# Designing a nanobody against a ThiamineS protein

The target was a ThiamineS protein from Synergistales.

Target sequence: MYVWVTVRLKGQLCWYDKERRRELTLEATSLTVRTILQKLGIPESELYMATVDGAKTSLDQPLKDGATVELLPAIGGG

Starting nanobody: DVQLVESGGGLVQPGGSLRLSCAASGRTSGIALSGWFRQAPGKEREFVVAISGGGNTYDAVSLEGRFTISRDNAKNTVYLQINSLRPEDTAVYYCASTDIIIAPSIQRADSYDYWGQGTLVTVSS

This is the structural model for those sequences.
Amino acid sequence: MYVWVTVRLKGQLCWYDKERRRELTLEATSLTVRTILQKLGIPESELYMATVDGAKTSLDQPLKDGATVELLPAIGGG
Amino acid sequence: DVQLVESGGGLVQPGGSLRLSCAASGRTSGIALSGWFRQAPGKEREFVVAISGGGNTYDAVSLEGRFTISRDNAKNTVYLQINSLRPEDTAVYYCASTDIIIAPSIQRADSYDYWGQGTLVTVSS
């Protein structure tokens, strides 16, 4: 069974994508925000928070098929 | 996490056929896409075919159906059947896989996380 999610890369996070895309479609047997960050090469320290369908989520929450994930970058966090 | 080992390469005559195998081991239950790439001497690695966990197959248009991918889930093995071999098919063939597909980029090598060591196919007369 496969999960399809849309991932939106806010702010400078699109620079981790080689084509600088702000929106990606991912497919896997299971997905979490953590596995998405790992696949995209985005360090967890670069992430302020993630939302799933508009609600804040944890990095390990399993994502449902059809979810929209927004990744918001850390601003001045360093 | 996942180890891929190719086998089946060798020396064949033009017009012949060959079947390559890619055995996967380790954490294989999450594999979403398996594919074959090849690299001829002096050329960049190029996409050949892929098969998704759902059984959809994708092939390079320039190869015109001479390359067929299949999978045996019981053996965690993916096969590449190469028919009507030509001298230009001489290359090292690599098996690759990924747990997460980023559509539509299945033909790019950087979309695959795990790679075998390659198996050499030489086509001569």

The site centered on a target strand running from Glu23 to Ala28 and a helix bearing Thr35, Lys39 and Leu40. Around these lay Trp4 on another strand and the loop residues Tyr2, Lys18, Glu19, Arg21, Thr29 and Leu31.

Of its three binding loops, CDR1 to CDR3, the starting nanobody relied mainly on CDR3, which paired with the strand through backbone hydrogen bonds and reached across to the helix. Residues are numbered sequentially along each chain, without an antibody numbering scheme. All structures and outcomes here come from computed predictions, and none was measured.

## 1. Ile101 to Phe

Changing Ile101 to Phe in CDR3 made the modelled interface deteriorate. Both residues formed a backbone hydrogen bond with target Glu27 and rested against it. Elsewhere, binder Ser105 gained a hydrogen bond to target Arg21, while binder Ile100 lost contact with target Ala28. The ring may have disturbed how the loop sat, and isoleucine stayed.

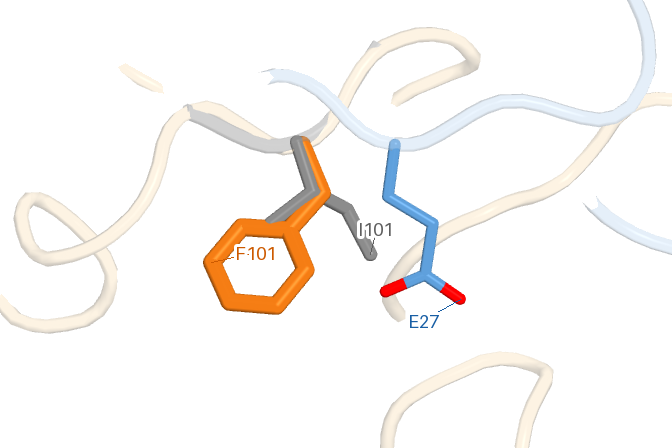
Ile101 to Phe is shown with the old side chain in gray, the new one in orange and target Glu27 in blue. The close-ups each come from a single predicted structure, whose polar contacts are dashed; the description keeps to bonds found in a majority of the models.

## 2. Gly54 to Met

Gly54 to Met, in CDR2, was computed to be neutral. Methionine lay against target Tyr2, which glycine had only grazed, and binder Ala32 gained packing and a backbone hydrogen bond with the same tyrosine. These extra contacts brought no evident benefit, and the change was dropped.

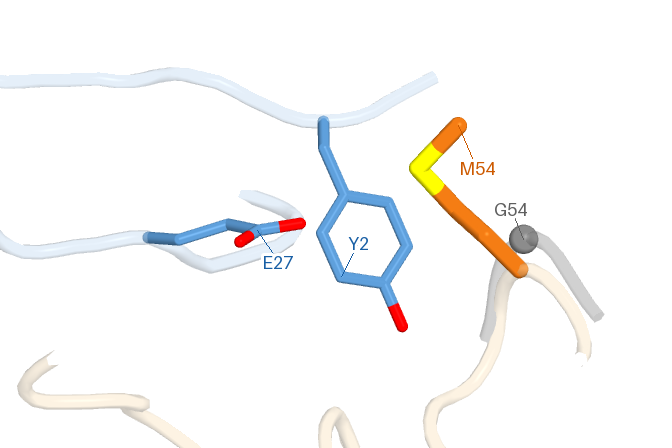
Gly54 to Met is shown with target Tyr2 and Glu27.

## 3. Ile101 to Tyr

The change from Ile101 to Tyr was computed to be unfavorable. Tyrosine preserved the backbone bond and packing with target Glu27, while binder Ser105 and Arg108 gained contacts with target Arg21 and Lys18, respectively. The contacts did not explain the decline, though a bulky ring may have suited this position poorly. The starting design stood.

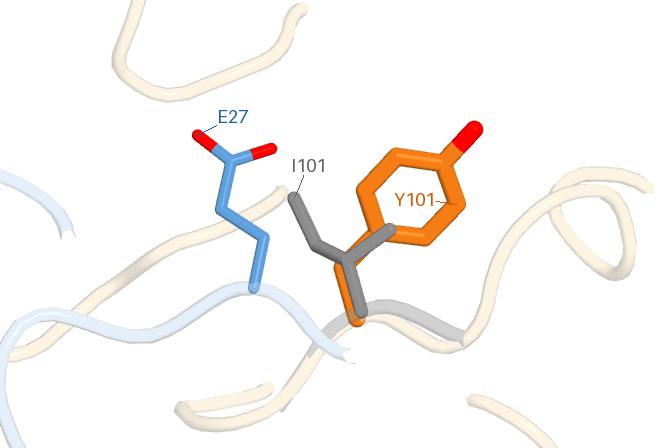
Ile101 to Tyr appears beside target Glu27.

## 4. Ile31 to Thr

With Ile31 changed to Thr in CDR1, the modelled interface stayed about the same. Either side chain only brushed target Tyr2, so its polarity probably mattered little. This candidate was set aside.

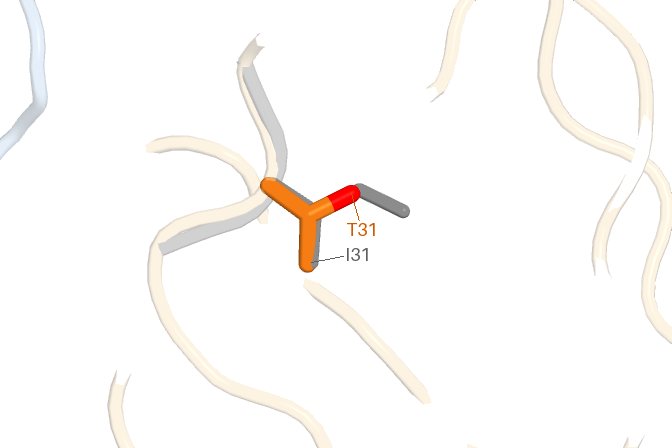
Ile31 to Thr is shown with no target residue close enough to draw.

## 5. Ser29 to Thr

Ser29 to Thr, also in CDR1, improved the modelled interface. The binder's serine had made glancing contact with target Thr29, and its replacement made no stable contact at all, leaving the gain unexplained. This candidate became the best design so far.

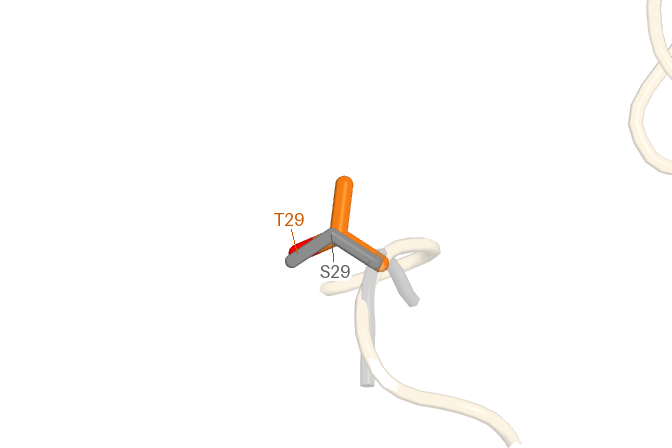
Binder Ser29 to Thr appears alone, with no target residue near enough to include.

## 6. Gly53 to Ser

Changing Gly53 to Ser in CDR2 left the modelled interface level with the best design so far. Glycine's backbone hydrogen bond to target Tyr2 gave way to faint contacts with target Tyr2 and Thr29, suggesting that the bond was dispensable. Glycine was kept.

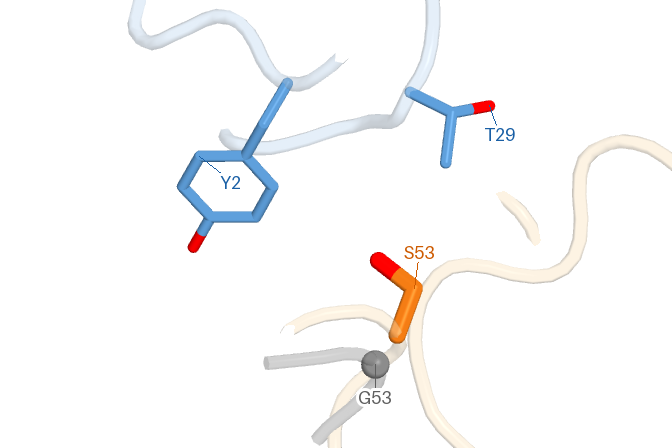
Gly53 to Ser is shown near target Tyr2 and Thr29.

## 7. Asp113 to Asn

When Asp113 in CDR3 was changed to Asn, the modelled interface deteriorated sharply. A salt bridge with target Lys39 became an ordinary hydrogen bond. Asparagine has nearly the shape of aspartate but no charge, so the comparison suggested that electrostatic attraction to the lysine was important. Aspartate remained.

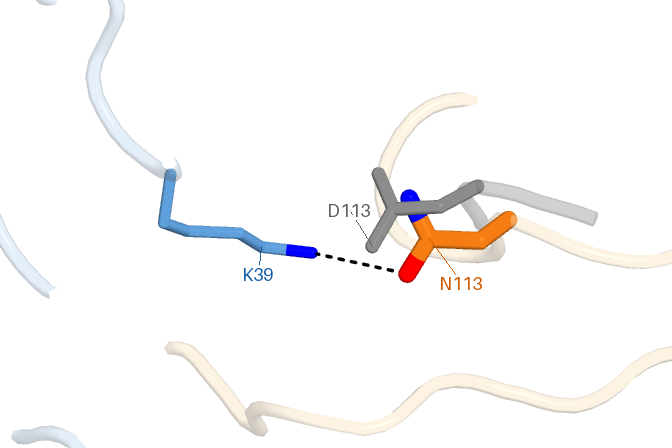
Asp113 to Asn is shown with target Lys39.

## 8. Ser52 to His

Ser52 to His, in CDR2, was computed to be favorable. Serine had made no lasting contact, whereas histidine nestled against target Tyr2 and Glu27 and hydrogen-bonded to the glutamate. Its ring offers both a flat surface and polar nitrogens, which plausibly suited an aromatic residue beside an acidic one. His52 joined Thr29 in the best design so far.

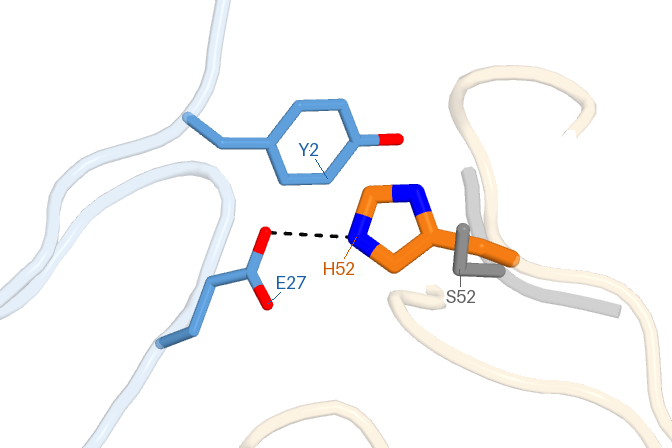
Ser52 to His appears with target Tyr2 and Glu27.

## 9. Ala103 to Ser

Changing Ala103 to Ser in CDR3 made little difference to the modelled interface. Alanine's packing against target Thr25 disappeared, but the hydrogen bond between their backbones survived. The change was not carried forward.

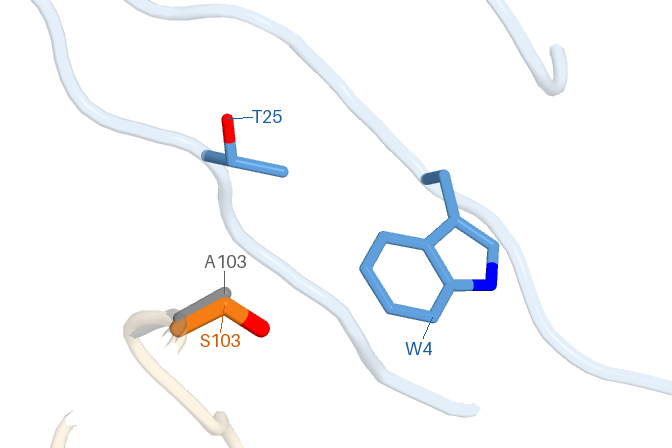
Ala103 to Ser is shown with target Trp4 and Thr25.

## 10. Ala103 to Leu

Ala103 to Leu was computed to be neutral. Leucine kept both contacts with target Thr25 and also reached target Trp4. Since alanine, serine and leucine fared alike, the backbone bond they shared probably mattered more than the side chain. Alanine stayed.

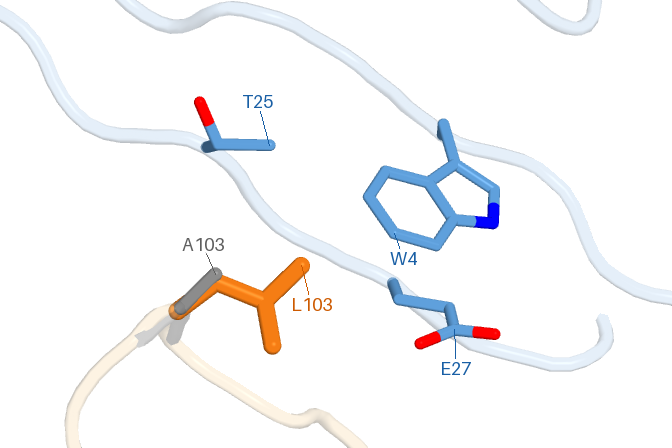
Ala103 to Leu is shown among target Trp4, Thr25 and Glu27.

## 11. Ile101 to Phe in a new background

Ile101 to Phe, now in a binder carrying Thr29 and His52, was computed to be strongly unfavorable. Phenylalanine kept the backbone bond with target Glu27 but this time lost the packing, which may have accounted for the steeper decline. A new backbone hydrogen bond from binder Ile31 to target Tyr2 did not compensate, and the candidate was discarded.

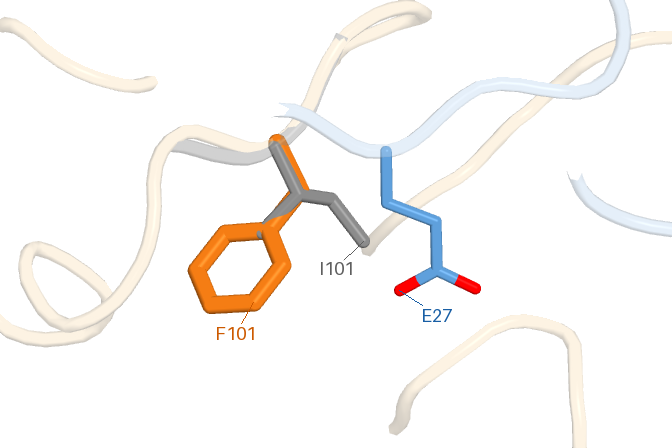
Ile101 to Phe is shown beside target Glu27.

## 12. Ile101 to Thr

On changing Ile101 to Thr, the modelled interface deteriorated greatly. The backbone bond with target Glu27 persisted and binder Ser105 gained a hydrogen bond to target Arg21, but the packing against Glu27 was lost. Threonine branches at its beta carbon as isoleucine does, yet is smaller and polar, so branching alone seemed insufficient. Isoleucine was retained.

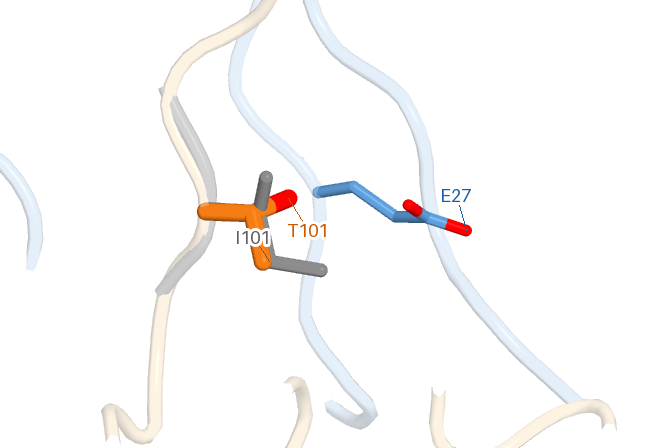
Ile101 to Thr appears with target Glu27.

## 13. Ile101 to Asp

Ile101 to Asp was computed to be highly unfavorable. Aspartate held the backbone bond but lost the packing and placed a negative charge near target Glu27, probably adding repulsion. Although binder Ile31 gained a backbone hydrogen bond to target Tyr2, the best design so far was unchanged.

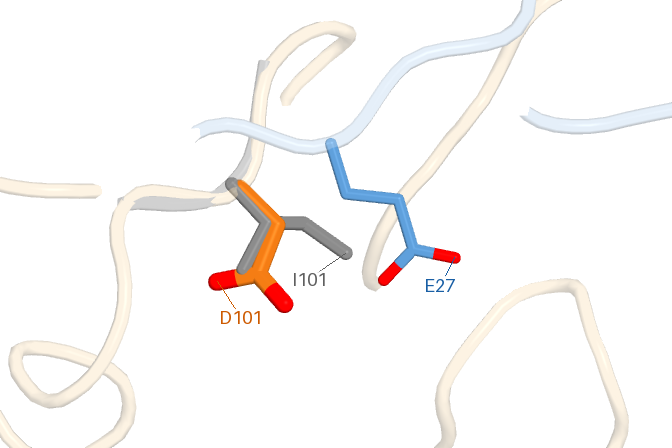
Ile101 to Asp is drawn next to target Glu27.

## 14. Ile101 to Leu

With Ile101 changed to Leu, the modelled interface deteriorated, though less than with threonine or aspartate. Even this isomer lost the packing against target Glu27 while keeping the backbone bond, and binder Ile31 again bonded to target Tyr2. Together, the variants suggested that the position needed both a nonpolar surface and beta branching, which favors an extended, strand-like backbone. Isoleucine supplied both and stayed.

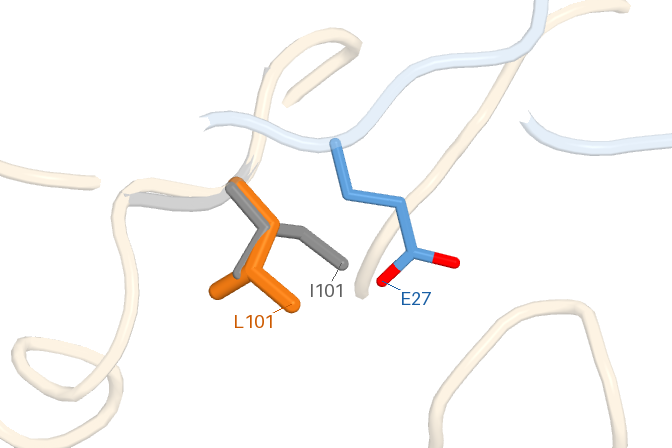
Ile101 to Leu is shown with target Glu27.

## 15. Arg108 to Lys

Arg108 to Lys, in CDR3, left the modelled interface essentially unchanged. Arginine had only skimmed target Glu19, and lysine found no consistent partner. With the charge conserved, there was apparently little to lose. Arginine was kept.

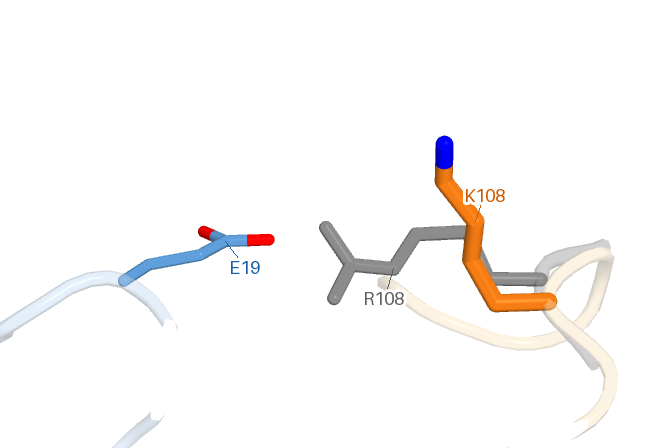
Arg108 to Lys appears with target Glu19.

## 16. Pro104 to Glu

Changing Pro104 to Glu in CDR3 improved the modelled interface. Proline had made no persistent contact. Glutamate lay along target Leu24 and Thr25, hydrogen-bonded to both the side chain and backbone of Thr25, and made a backbone hydrogen bond to target Arg21. Binder Ser105 also bonded to Arg21, although that contact had appeared in unfavorable candidates too.

The longer polar side chain probably extended the hold on the strand, and release from proline's rigid ring may have helped. The change was kept.

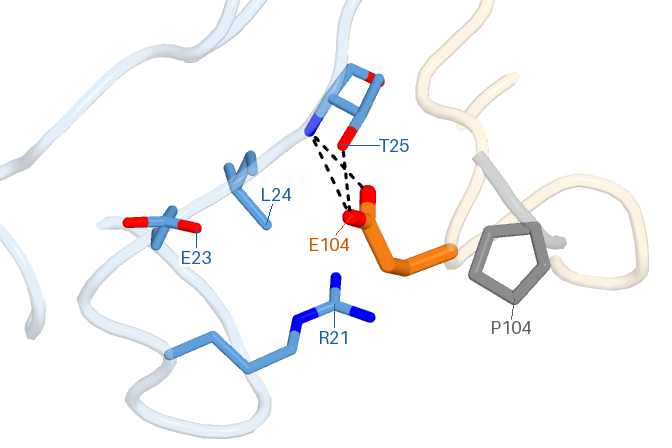
Pro104 to Glu is shown with target Arg21, Glu23, Leu24 and Thr25.

## The resulting design

Candidate 16 was the best overall, combining Ser29 to Thr, Ser52 to His and Pro104 to Glu. Its interface was predicted with confidence and computed to be far more favorable than that of the start.

Final nanobody: DVQLVESGGGLVQPGGSLRLSCAASGRTTGIALSGWFRQAPGKEREFVVAIHGGGNTYDAVSLEGRFTISRDNAKNTVYLQINSLRPEDTAVYYCASTDIIIAESIQRADSYDYWGQGTLVTVSS

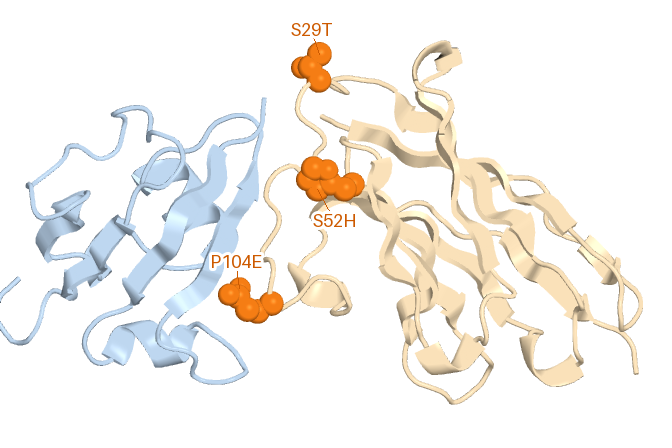
The whole final complex shows the target in pale blue and the binder in pale orange, with side chains that differ from the start as orange spheres.

## What this target wants from a binder

The predictions favored a CDR3 that paired with the target strand through the backbones of binder residues 101 and 103. Isoleucine was preferred at 101 over every alternative tried, as was a negative charge over a neutral amide at 113, facing target Lys39. Binder Ile100 and Ile102 covered nonpolar surface across the strand and helix, Thr98 and Ser111 hydrogen-bonded to target Lys39, and binder Asp110 formed a salt bridge with target Lys18, although none of these was varied.

Around this core, the predictions favored histidine at binder position 52, against target Tyr2 and Glu27, and glutamate at 104, against target Leu24 and Thr25. Threonine at binder position 29 was favored without a clear structural reason, while the changes tried at 31, 53, 54, 103 and 108 mattered little. The changes predicted to be worth avoiding were removing the charge of Asp113 and replacing Ile101 with an aromatic, polar or acidic residue, or even with leucine.